# Mutating an antibody Fv against arsenate reductase

Target, arsenate reductase (glutaredoxin): MIQIYHNSRCGKSRECLAFLEDSGKEYEVVKYLENVPTFEELKSIIEKLGIKPIELVRQKEKVWIENFKNQTMSDDLIIQTMLNNPILIERPIVINGKKAVIARPLENAATII

Starting binder, with VH and VL each numbered sequentially: VH: EVKLVESGGGLVKLGGSLKLSCAASGFTFSKEMMSWVRQTPEKRLELVAAISKDGSKAYYPDTVKGLFTISRDNAKNTLYLQMSRLKSEDTALYYCTRAVYNSKYDLILAYWGQGTSVTVSS VL: DIVLTQSTSSLSASLGDRVTITCRASQDIDDSLSWYQQRPDGTVKLLIYYEDDLASGVPSRFSGSGSGTDYSLTITNLEQEDIATYFCQQDVEPPDVTFGGGTKLEIK

Folding the sequences together gives this model.
């Protein structure tokens, strides 16, 4: 039931995974860089997060700065851009049923699990 | 207050052996990963060993694998580094470090001792 | 395998200045970067972890930034106690870690 969108190379993502392991609750790891979500899946996650798509984008990434910064983009185009460039997706994301958080800070994850 | 105090450094001949110790206090030693970091005379920092909280797993970079052995005695709150077949490039200041800050998957060095000096001479 | 390059080995600045120390990785390290301060007496302190998180007890005039391969440490309102050598460290695939070569900060 609980899912974590995880990048093992990211320290905050590893911190969140350790928290879930220590909780004793069942969870599934989604390696979103290898298994990119569908448009519908990512849009649903953003709706659960209660944010605008641009708020999920890692805007400090070189690929964003060089190719997409300073463009006017619809929400759907922003979502598709993250799907085409999954490194742009902020992590970790914890999903529990109808609830989702970006675990930055980690304490956000505790509120929904 | 977290405190890490290294000892056992000194002058040792090429090919010799030396065992370093680190006395830990101010935290639950048996719940923390520990490591040894050395600083060469050129001021470069290098991890030389890390050990799991229960002592069951150890990590070594290739430069010292088979030559150094990290161990711990959780009853005595003490970390060890056994060094063998010492070479001139092992001359360094050796720091005891607590290797985990916020996650068991991290190697973030939250606390450092003062270091103990090892000089390998010919 | 991952080389961290601190291109500036020594930096001089005045009290009250803003300084920036850089660290470049040979490959993307996904924000898994820490900064350490080594004082002249050899004591070492963690300043920043996870690229931009401030360690406990570290003044807010220290901050981290960057992503991918390019990272920096910024110190504002430089104080005498900030005389030190600053090292970056990556742990993108623990337990494999490497350190940058250090940047020595002097107050003129």
């Amino acid at each position: 039931m609980i899912q974590i969108y995880h990048n093992s190379r990211c320290g905050k993502s590893r911190e969140c995974l350790a928290f879930l392991e220590d909780s004793g609750k069942e969870y599934e790891v989604v390696k979103y860089l290898e298994n990119v979500p569908t448009f519908e899946e990512l849009k649903s996650i953003i709706e659960k997060l209660g944010i605008k798509p641009i708020e999920l984008v890692r805007q400090k990434e070189k690929v964003w700065i060089e190719n997409f910064k300073n463009q006017t983009m619809s929400d759907d185009l922003i979502i598709q851009t993250m799907l085409n460039n999954p490194i742009l997706i902020e992590r970790p994301i914890v999903i529990n049923g109808k609830k989702a958080v970006i675990a930055r800070p980690l304490e956000n994850a505790a509120t929904i699990i | 207050e977290v405190k890490l105090v290294e000892s056992g450094g000194g002058l040792v001949k090429l090919g010799g052996s030396l065992k370093l110790s680190c006395a830990a206090s101010g935290f639950t030693f048996s719940k923390e990963m520990m490591s040894w970091v050395r600083q060469t005379p050129e001021k470069r920092l290098e991890l030389v060993a890390a050990i799991s909280k229960d002592g069951s797993k150890a990590y070594y970079p290739d430069t010292v694998k088979g030559l150094f052995t990290i161990s711990r005695d959780n009853a005595k709150n003490t970390l060890y580094l056994q060094m063998s077949r010492l070479k001139s490039e092992d001359t360094a200041l050796y720091y005891c470090t607590r290797a985990v800050y916020n996650s068991k998957y991290d190697l973030i060095l939250a606390y450092w001792g003062q270091g103990t000096s090892v000089t390998v001479s010919s | 395998d991952i080389v961290l390059t601190q291109s500036t080995s020594s930096l001089s600045a005045s009290l009250g200045d803003r300084v920036t120390i850089t660290c470049r990785a040979s490959q993307d390290i996904d924000d898994s970067l820490s900064w350490y301060q080594q004082r002249p007496d050899g004591t070492v302190k963690l300043l920043i972890y996870y690229e931009d998180d401030l360690a406990s007890g570290v003044p807010s005039r220290f901050s981290g930034s960057g992503s991918g391969t390019d990272y920096s440490l910024t110190i504002t309102n430089l104080e005498q106690e900030d005389i030190a050598t600053y090292f970056c460290q990556q742990d993108v695939e623990p337990p494999d870690v490497t350190f940058g070569g250090g940047t020595k900060l002097e107050i003129k």

All structures and effects on binding are computed estimates, untested by experiment.

## VL Asp31Ser

Does VL Asp31Ser strengthen or weaken the complex with the target?

Result: It is predicted to weaken it. In CDR-L1, Asp31 forms salt bridges with target Arg58 and Arg91. The serine candidate has no reliable pose, plausibly because a neutral hydroxyl cannot replace a negative charge between two arginines.

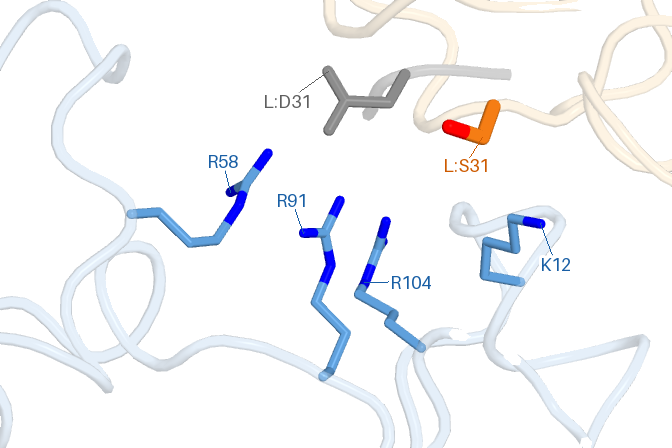
VL Asp31Ser, with the old side chain gray, the new one orange, and target Lys12, Arg58, Arg91 and Arg104 blue. Dashes in these pictures mark polar contacts in a single prediction; the text counts only contacts that most of the models share.

## VH Glu32Leu and VL Pro94Ile

Compare the candidate carrying VH Glu32Leu and VL Pro94Ile with the baseline: which binds more tightly?

Result: The baseline, by a wide predicted margin. VH Glu32 in CDR-H1 has no steady target contact, while VL Pro94 in CDR-L3 rests against target Arg14. The candidate cannot be placed with confidence, and this pairing alone does not separate the two effects.

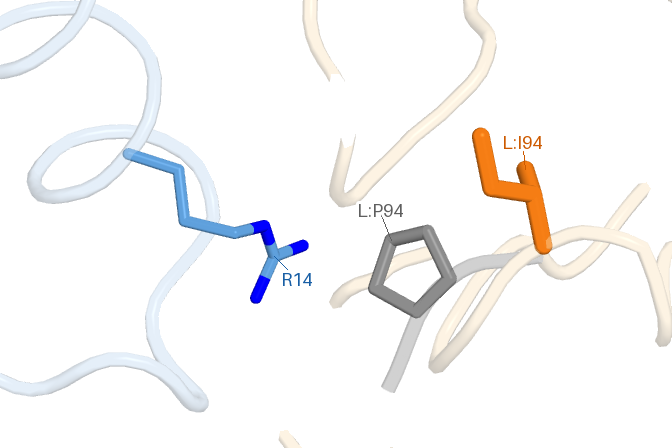
VL Pro94Ile beside target Arg14.

## VL Ser32Asp

What happens to binding when the binder carries VL Ser32Asp?

Result: Predicted binding deteriorates sharply. Ser32 in CDR-L1 hydrogen-bonds to the backbone of target Arg9 and Gly11. No convincing complex emerges with aspartate, suggesting that a larger, charged group fits poorly so close to the target's main chain.

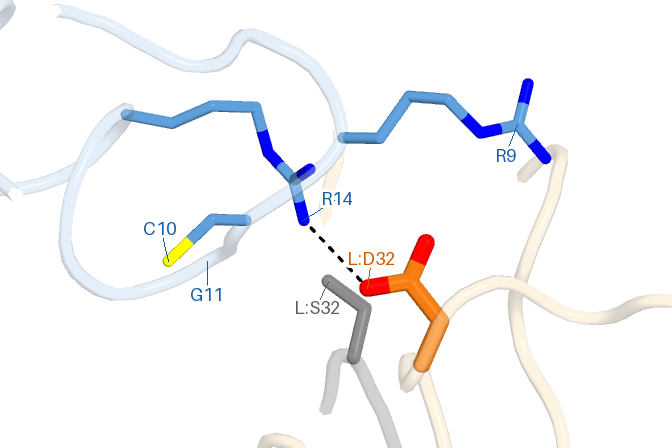
VL Ser32Asp with target Arg9, Cys10, Gly11 and Arg14.

## VL Pro94Ile

Does VL Pro94Ile alone make this a better or a worse binder?

Result: A much worse one, in the prediction. Proline's contact with target Arg14 gives way to an uncertain pose. Its ring restricts the backbone and may help shape CDR-L3 in this baseline.

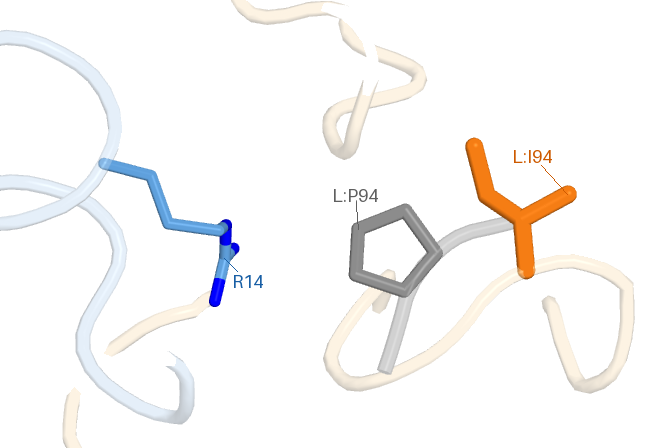
VL Pro94Ile next to target Arg14.

## VH Ser103Gly

Before VH Ser103Gly goes on the order sheet, does it hurt binding?

Result: No, it is predicted to be essentially neutral. Ser103 in CDR-H3 only grazes target Arg14, Glu15 and Ala18, and glycine makes no lasting contact, so there seems little to lose. The baseline keeps serine.

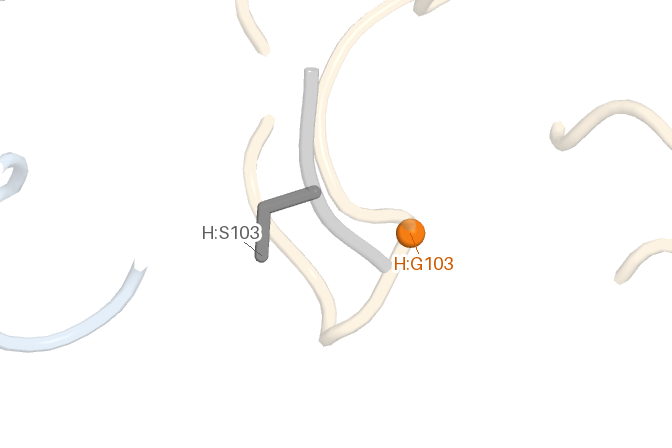
VH Ser103Gly, with the old binder laid onto the new pose.

## VH Ser103Tyr and VL Asp30Asn

Do VH Ser103Tyr and VL Asp30Asn strengthen or weaken the complex?

Result: They greatly weaken the modelled complex. VL Asp30 in CDR-L1 lies against target Arg9, forms a salt bridge with it, and has a backbone hydrogen bond to target Arg91. Asparagine removes the charge while tyrosine adds bulk in CDR-H3. Without a dependable pose, neither can be singled out.

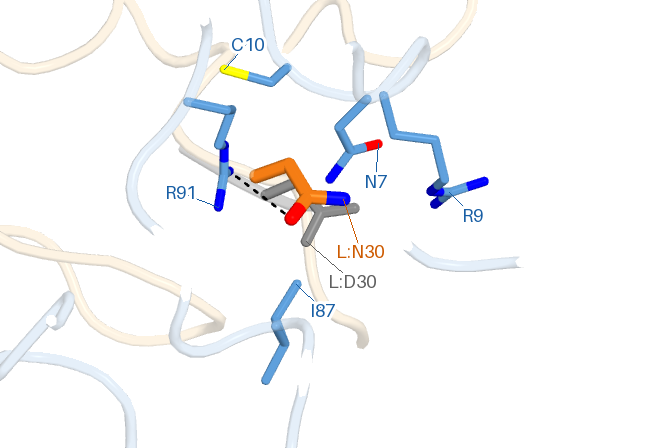
VL Asp30Asn among target Asn7, Arg9, Cys10, Ile87 and Arg91.

## VL Ser32Tyr and VL Pro94Glu

Which binds more tightly, the baseline or the candidate with VL Ser32Tyr and VL Pro94Glu?

Result: The baseline is predicted to bind far more tightly. Tyrosine may crowd the target backbone at Arg9 and Gly11, while glutamate replaces the proline lying against target Arg14. The candidate finds no clear pose, and either mutation could be responsible.

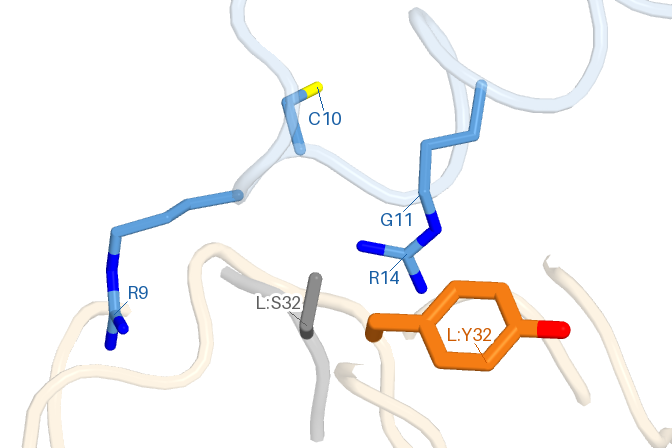
VL Ser32Tyr with target Arg9, Cys10, Gly11 and Arg14.

## VH Tyr101Lys and VL Asp30Ser

What happens to binding with VH Tyr101Lys and VL Asp30Ser?

Result: Predicted binding improves greatly, and this candidate becomes the baseline. VL Ser30 gives up the salt bridge to target Arg9 but still packs there, keeps the backbone bond to Arg91, and adds a hydrogen bond to Asn7 and contact with Cys10. Target Arg9 gains a hydrogen bond from VL Gln27 and a salt bridge from VL Asp28, which no longer sits near the like charge of target Glu61.

The smaller serine may let CDR-L1 settle more favorably. VH position 101 in CDR-H3 has no steady target contact before or after, but an indirect contribution remains possible.

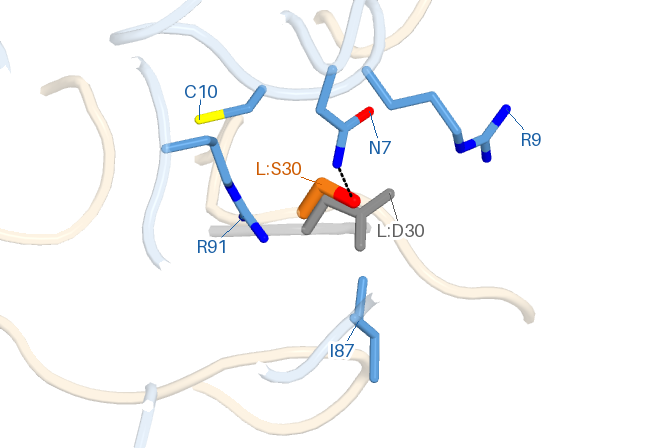
VL Asp30Ser among target Asn7, Arg9, Cys10, Ile87 and Arg91.

## VL Asp52Trp

Would VL Asp52Trp give a better or a worse binder?

Result: A far worse binder is expected. In this baseline, Asp52 of CDR-L2 forms a salt bridge with target Lys12. Tryptophan removes the charge and adds a large ring, either of which might explain why no reliable pose appears.

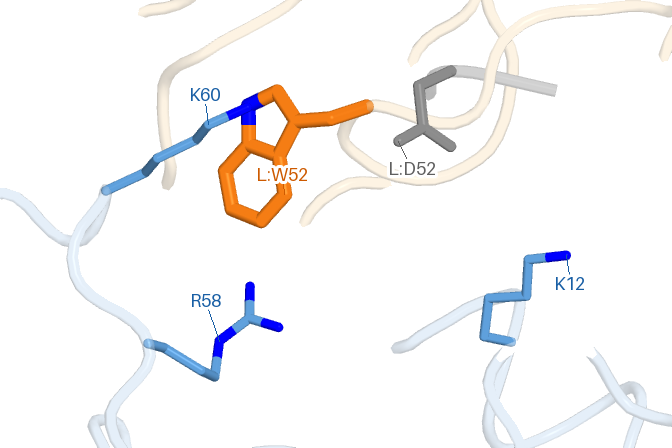
VL Asp52Trp near target Lys12, Arg58 and Lys60.

## VH Tyr105Arg and VL Asp28Pro

Before I order VH Tyr105Arg with VL Asp28Pro, does the pair hurt binding?

Result: Yes, predicted binding suffers badly. VH Tyr105 in CDR-H3 lies across Arg14, Ala18 and Glu21 of a target helix and hydrogen-bonds to Glu21. VL Asp28 in CDR-L1 holds target Arg9 through a salt bridge and a backbone hydrogen bond. The aromatic ring and the acid disappear together, leaving the pose unresolved and their separate costs unknown.

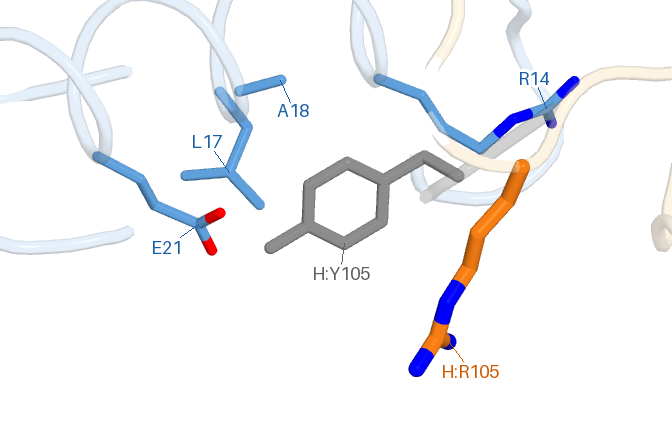
VH Tyr105Arg beside target Arg14, Leu17, Ala18 and Glu21.

## VL Asp31Tyr

Does VL Asp31Tyr strengthen or weaken the complex?

Result: It is predicted to weaken it severely. Here VL Asp31 pairs with target Arg58, Arg91 and Arg104, whereas tyrosine yields no trustworthy placement. As with serine, the lost charge is a likely cause, perhaps compounded by bulk.

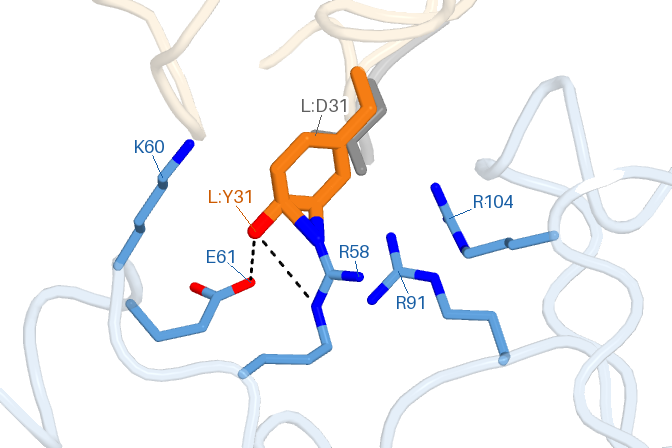
VL Asp31Tyr with target Arg58, Lys60, Glu61, Arg91 and Arg104.

## VH Asp106Asn and VL Ile29Val

Compare VH Asp106Asn plus VL Ile29Val with the baseline: which binds more tightly?

Result: The candidate does in the prediction, and becomes the baseline. In CDR-H3, Asn106 trades a salt bridge with target Arg14 for a hydrogen bond and packing. In CDR-L1, valine merely brushes target Arg9, as isoleucine does. VH Lys104 gains a salt bridge to target Asp22, while VL Ser30 and Asp31 lose their links to target Asn7 and Arg104, respectively.

An amide may suffice because VL Asp91 already offers target Arg14 a countercharge, but neither mutation is tested alone.

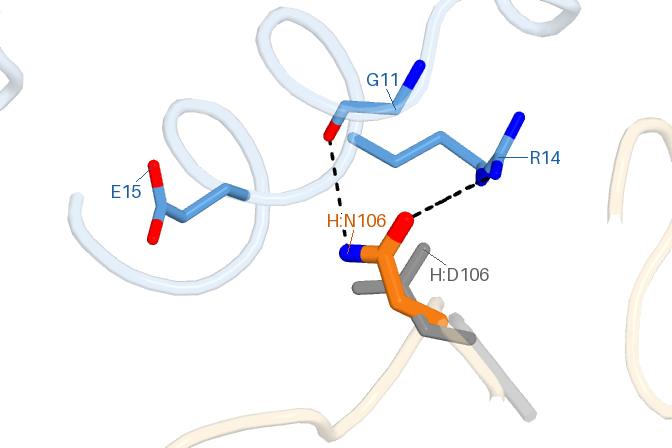
VH Asp106Asn with target Gly11, Arg14 and Glu15.

## VH Tyr105Gln and VL Glu51Lys

What happens to binding when the binder carries VH Tyr105Gln and VL Glu51Lys?

Result: Computed binding falls steeply, with no well-defined pose. Glutamine lacks the ring that covers target Arg14, Leu17, Ala18 and Glu21. In CDR-L2, lysine reverses the charge of a glutamate paired with target Lys60. Lost packing and repulsion could both contribute.

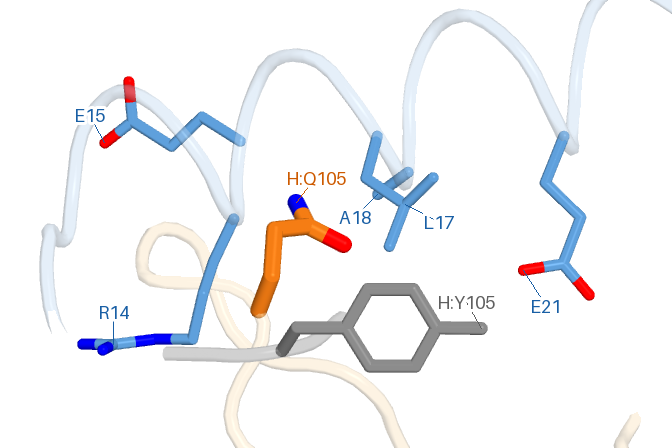
VH Tyr105Gln beside target Arg14, Glu15, Leu17, Ala18 and Glu21.

## VL Asp28Ser and VL Asp31Asn

Could you assess whether VL Asp28Ser and VL Asp31Asn make a better or a worse binder?

Result: A much worse binder, as modelled. VL Ser28 keeps the backbone bond to target Arg9, but VL Asn31 replaces salt bridges to target Arg58, Lys60 and Arg91 with a hydrogen bond to Arg58. VL Gln27 also releases target Arg9, and VL Ser30 leaves target Cys10. This fits a need for charge at VL 31, although both mutations may matter.

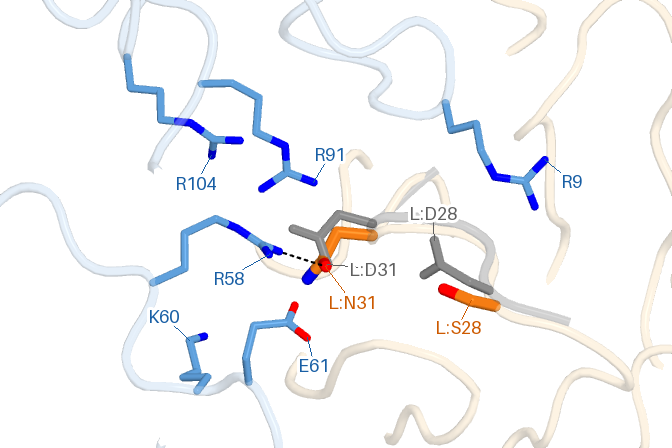
VL Asp31Asn and Asp28Ser with target Arg9, Arg58, Lys60, Glu61, Arg91 and Arg104.

## VL Pro94Ile on the current baseline

Before I add VL Pro94Ile to the current baseline, does it hurt binding?

Result: No, it is predicted to help, and it is carried forward. Isoleucine loses proline's contact with target Arg14 and makes no steady one of its own. VL Ser30 regains its hydrogen bond to target Asn7, while VL Glu93 loses its salt bridge to target Arg9. These contacts do not clearly explain the gain. Since the same mutation badly harms the starting design, its effect appears to depend on the mutations adopted since.

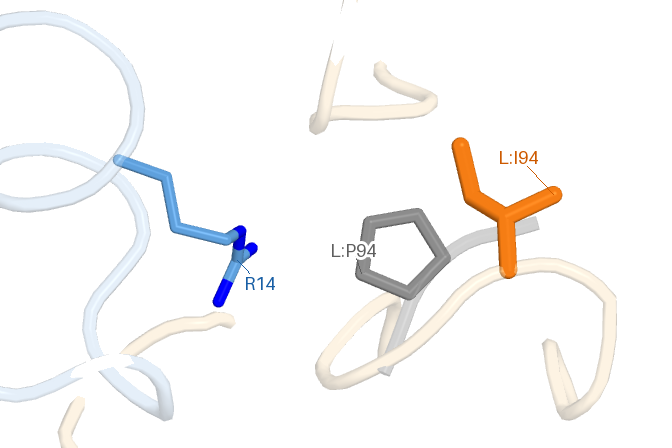
VL Pro94Ile near target Arg14.

## VL Asp28Asn and VL Ser32Asp

Do VL Asp28Asn and VL Ser32Asp strengthen or weaken the complex?

Result: They weaken the predicted complex greatly. VL Asn28 keeps its backbone bond to target Arg9 but loses the salt bridge. VL Asp32 gains a salt bridge to target Arg14 and contact with Cys10, and still bonds to the backbone of Gly11, though no longer to that of Arg9. Meanwhile, VL Ser30 loses target Asn7, Cys10 and Arg91. The new charge pair apparently cannot offset these losses across CDR-L1.

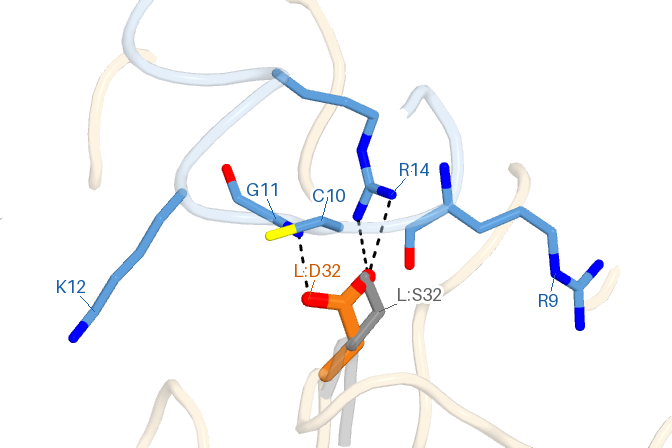
VL Ser32Asp with target Arg9, Cys10, Gly11, Lys12 and Arg14.

## VH Asn106Asp and VL Asp28Lys

Which binds more tightly, the candidate with VH Asn106Asp and VL Asp28Lys or the baseline?

Result: The baseline, by a large computed margin. VH Asp106 recovers a salt bridge to target Arg14 but gives up asparagine's packing and hydrogen bonds at Gly11 and Arg14. VL Lys28 loses target Arg9, plausibly through repulsion, and VL Gln27 also lets go of it.

The pose shifts: VH Lys53 replaces VH Lys104 at target Asp22, VL Asp31 reaches target Cys10 and Gly11, and VH Tyr105 loses its backbone bond to target Arg14. Either mutation could drive this rearrangement.

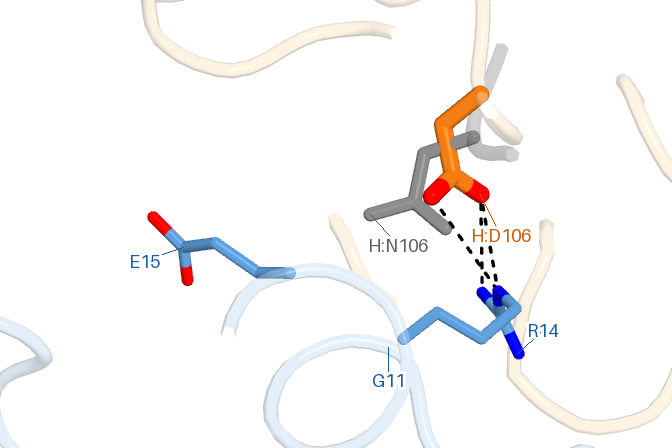
VH Asn106Asp with target Gly11, Arg14 and Glu15.

## What does this target want from a binder?

The best design carries VH Tyr101Lys and Asp106Asn with VL Ile29Val, Asp30Ser and Pro94Ile. It has a confidently modelled interface and is predicted to bind far better than the start.

Its sequence: VH: EVKLVESGGGLVKLGGSLKLSCAASGFTFSKEMMSWVRQTPEKRLELVAAISKDGSKAYYPDTVKGLFTISRDNAKNTLYLQMSRLKSEDTALYYCTRAVKNSKYNLILAYWGQGTSVTVSS VL: DIVLTQSTSSLSASLGDRVTITCRASQDVSDSLSWYQQRPDGTVKLLIYYEDDLASGVPSRFSGSGSGTDYSLTITNLEQEDIATYFCQQDVEIPDVTFGGGTKLEIK

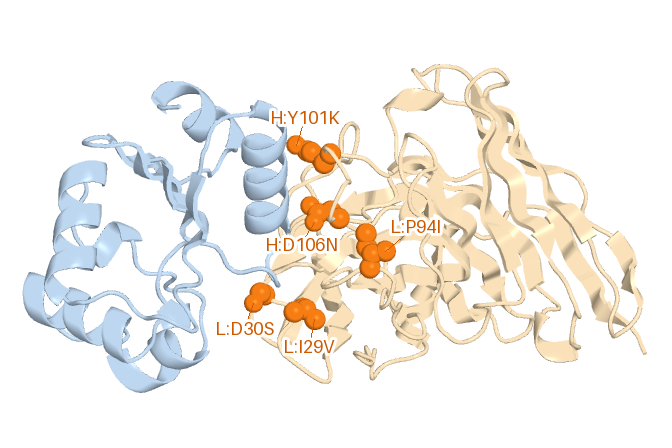
The final complex, with the target pale blue, the binder pale orange and the mutated side chains as orange spheres.

The predictions favor acidic VL side chains facing the target's basic residues: Asp31 at Arg58, Lys60 and Arg91, Asp28 at Arg9, Asp91 at Arg14, and the CDR-L2 acids at Lys12 and Lys60. Along the target stretch from Asn7 to Arg14, they favor compact, neutral polar groups, namely VL Ser30, VL Ser32 and VH Asn106. On the target helix, they favor aromatic VH Tyr105, with VH Lys104 meeting target Glu21 and Asp22. Several of these preferences rest on paired mutations or on contacts alone.

The predictions argue against removing the charge at VL 31, enlarging VL 32, putting tryptophan at VL 52 or facing the target's basic residues with lysine. They reward isoleucine at VL 94 only in the later baseline, so a mutation is best judged in the design that will carry it.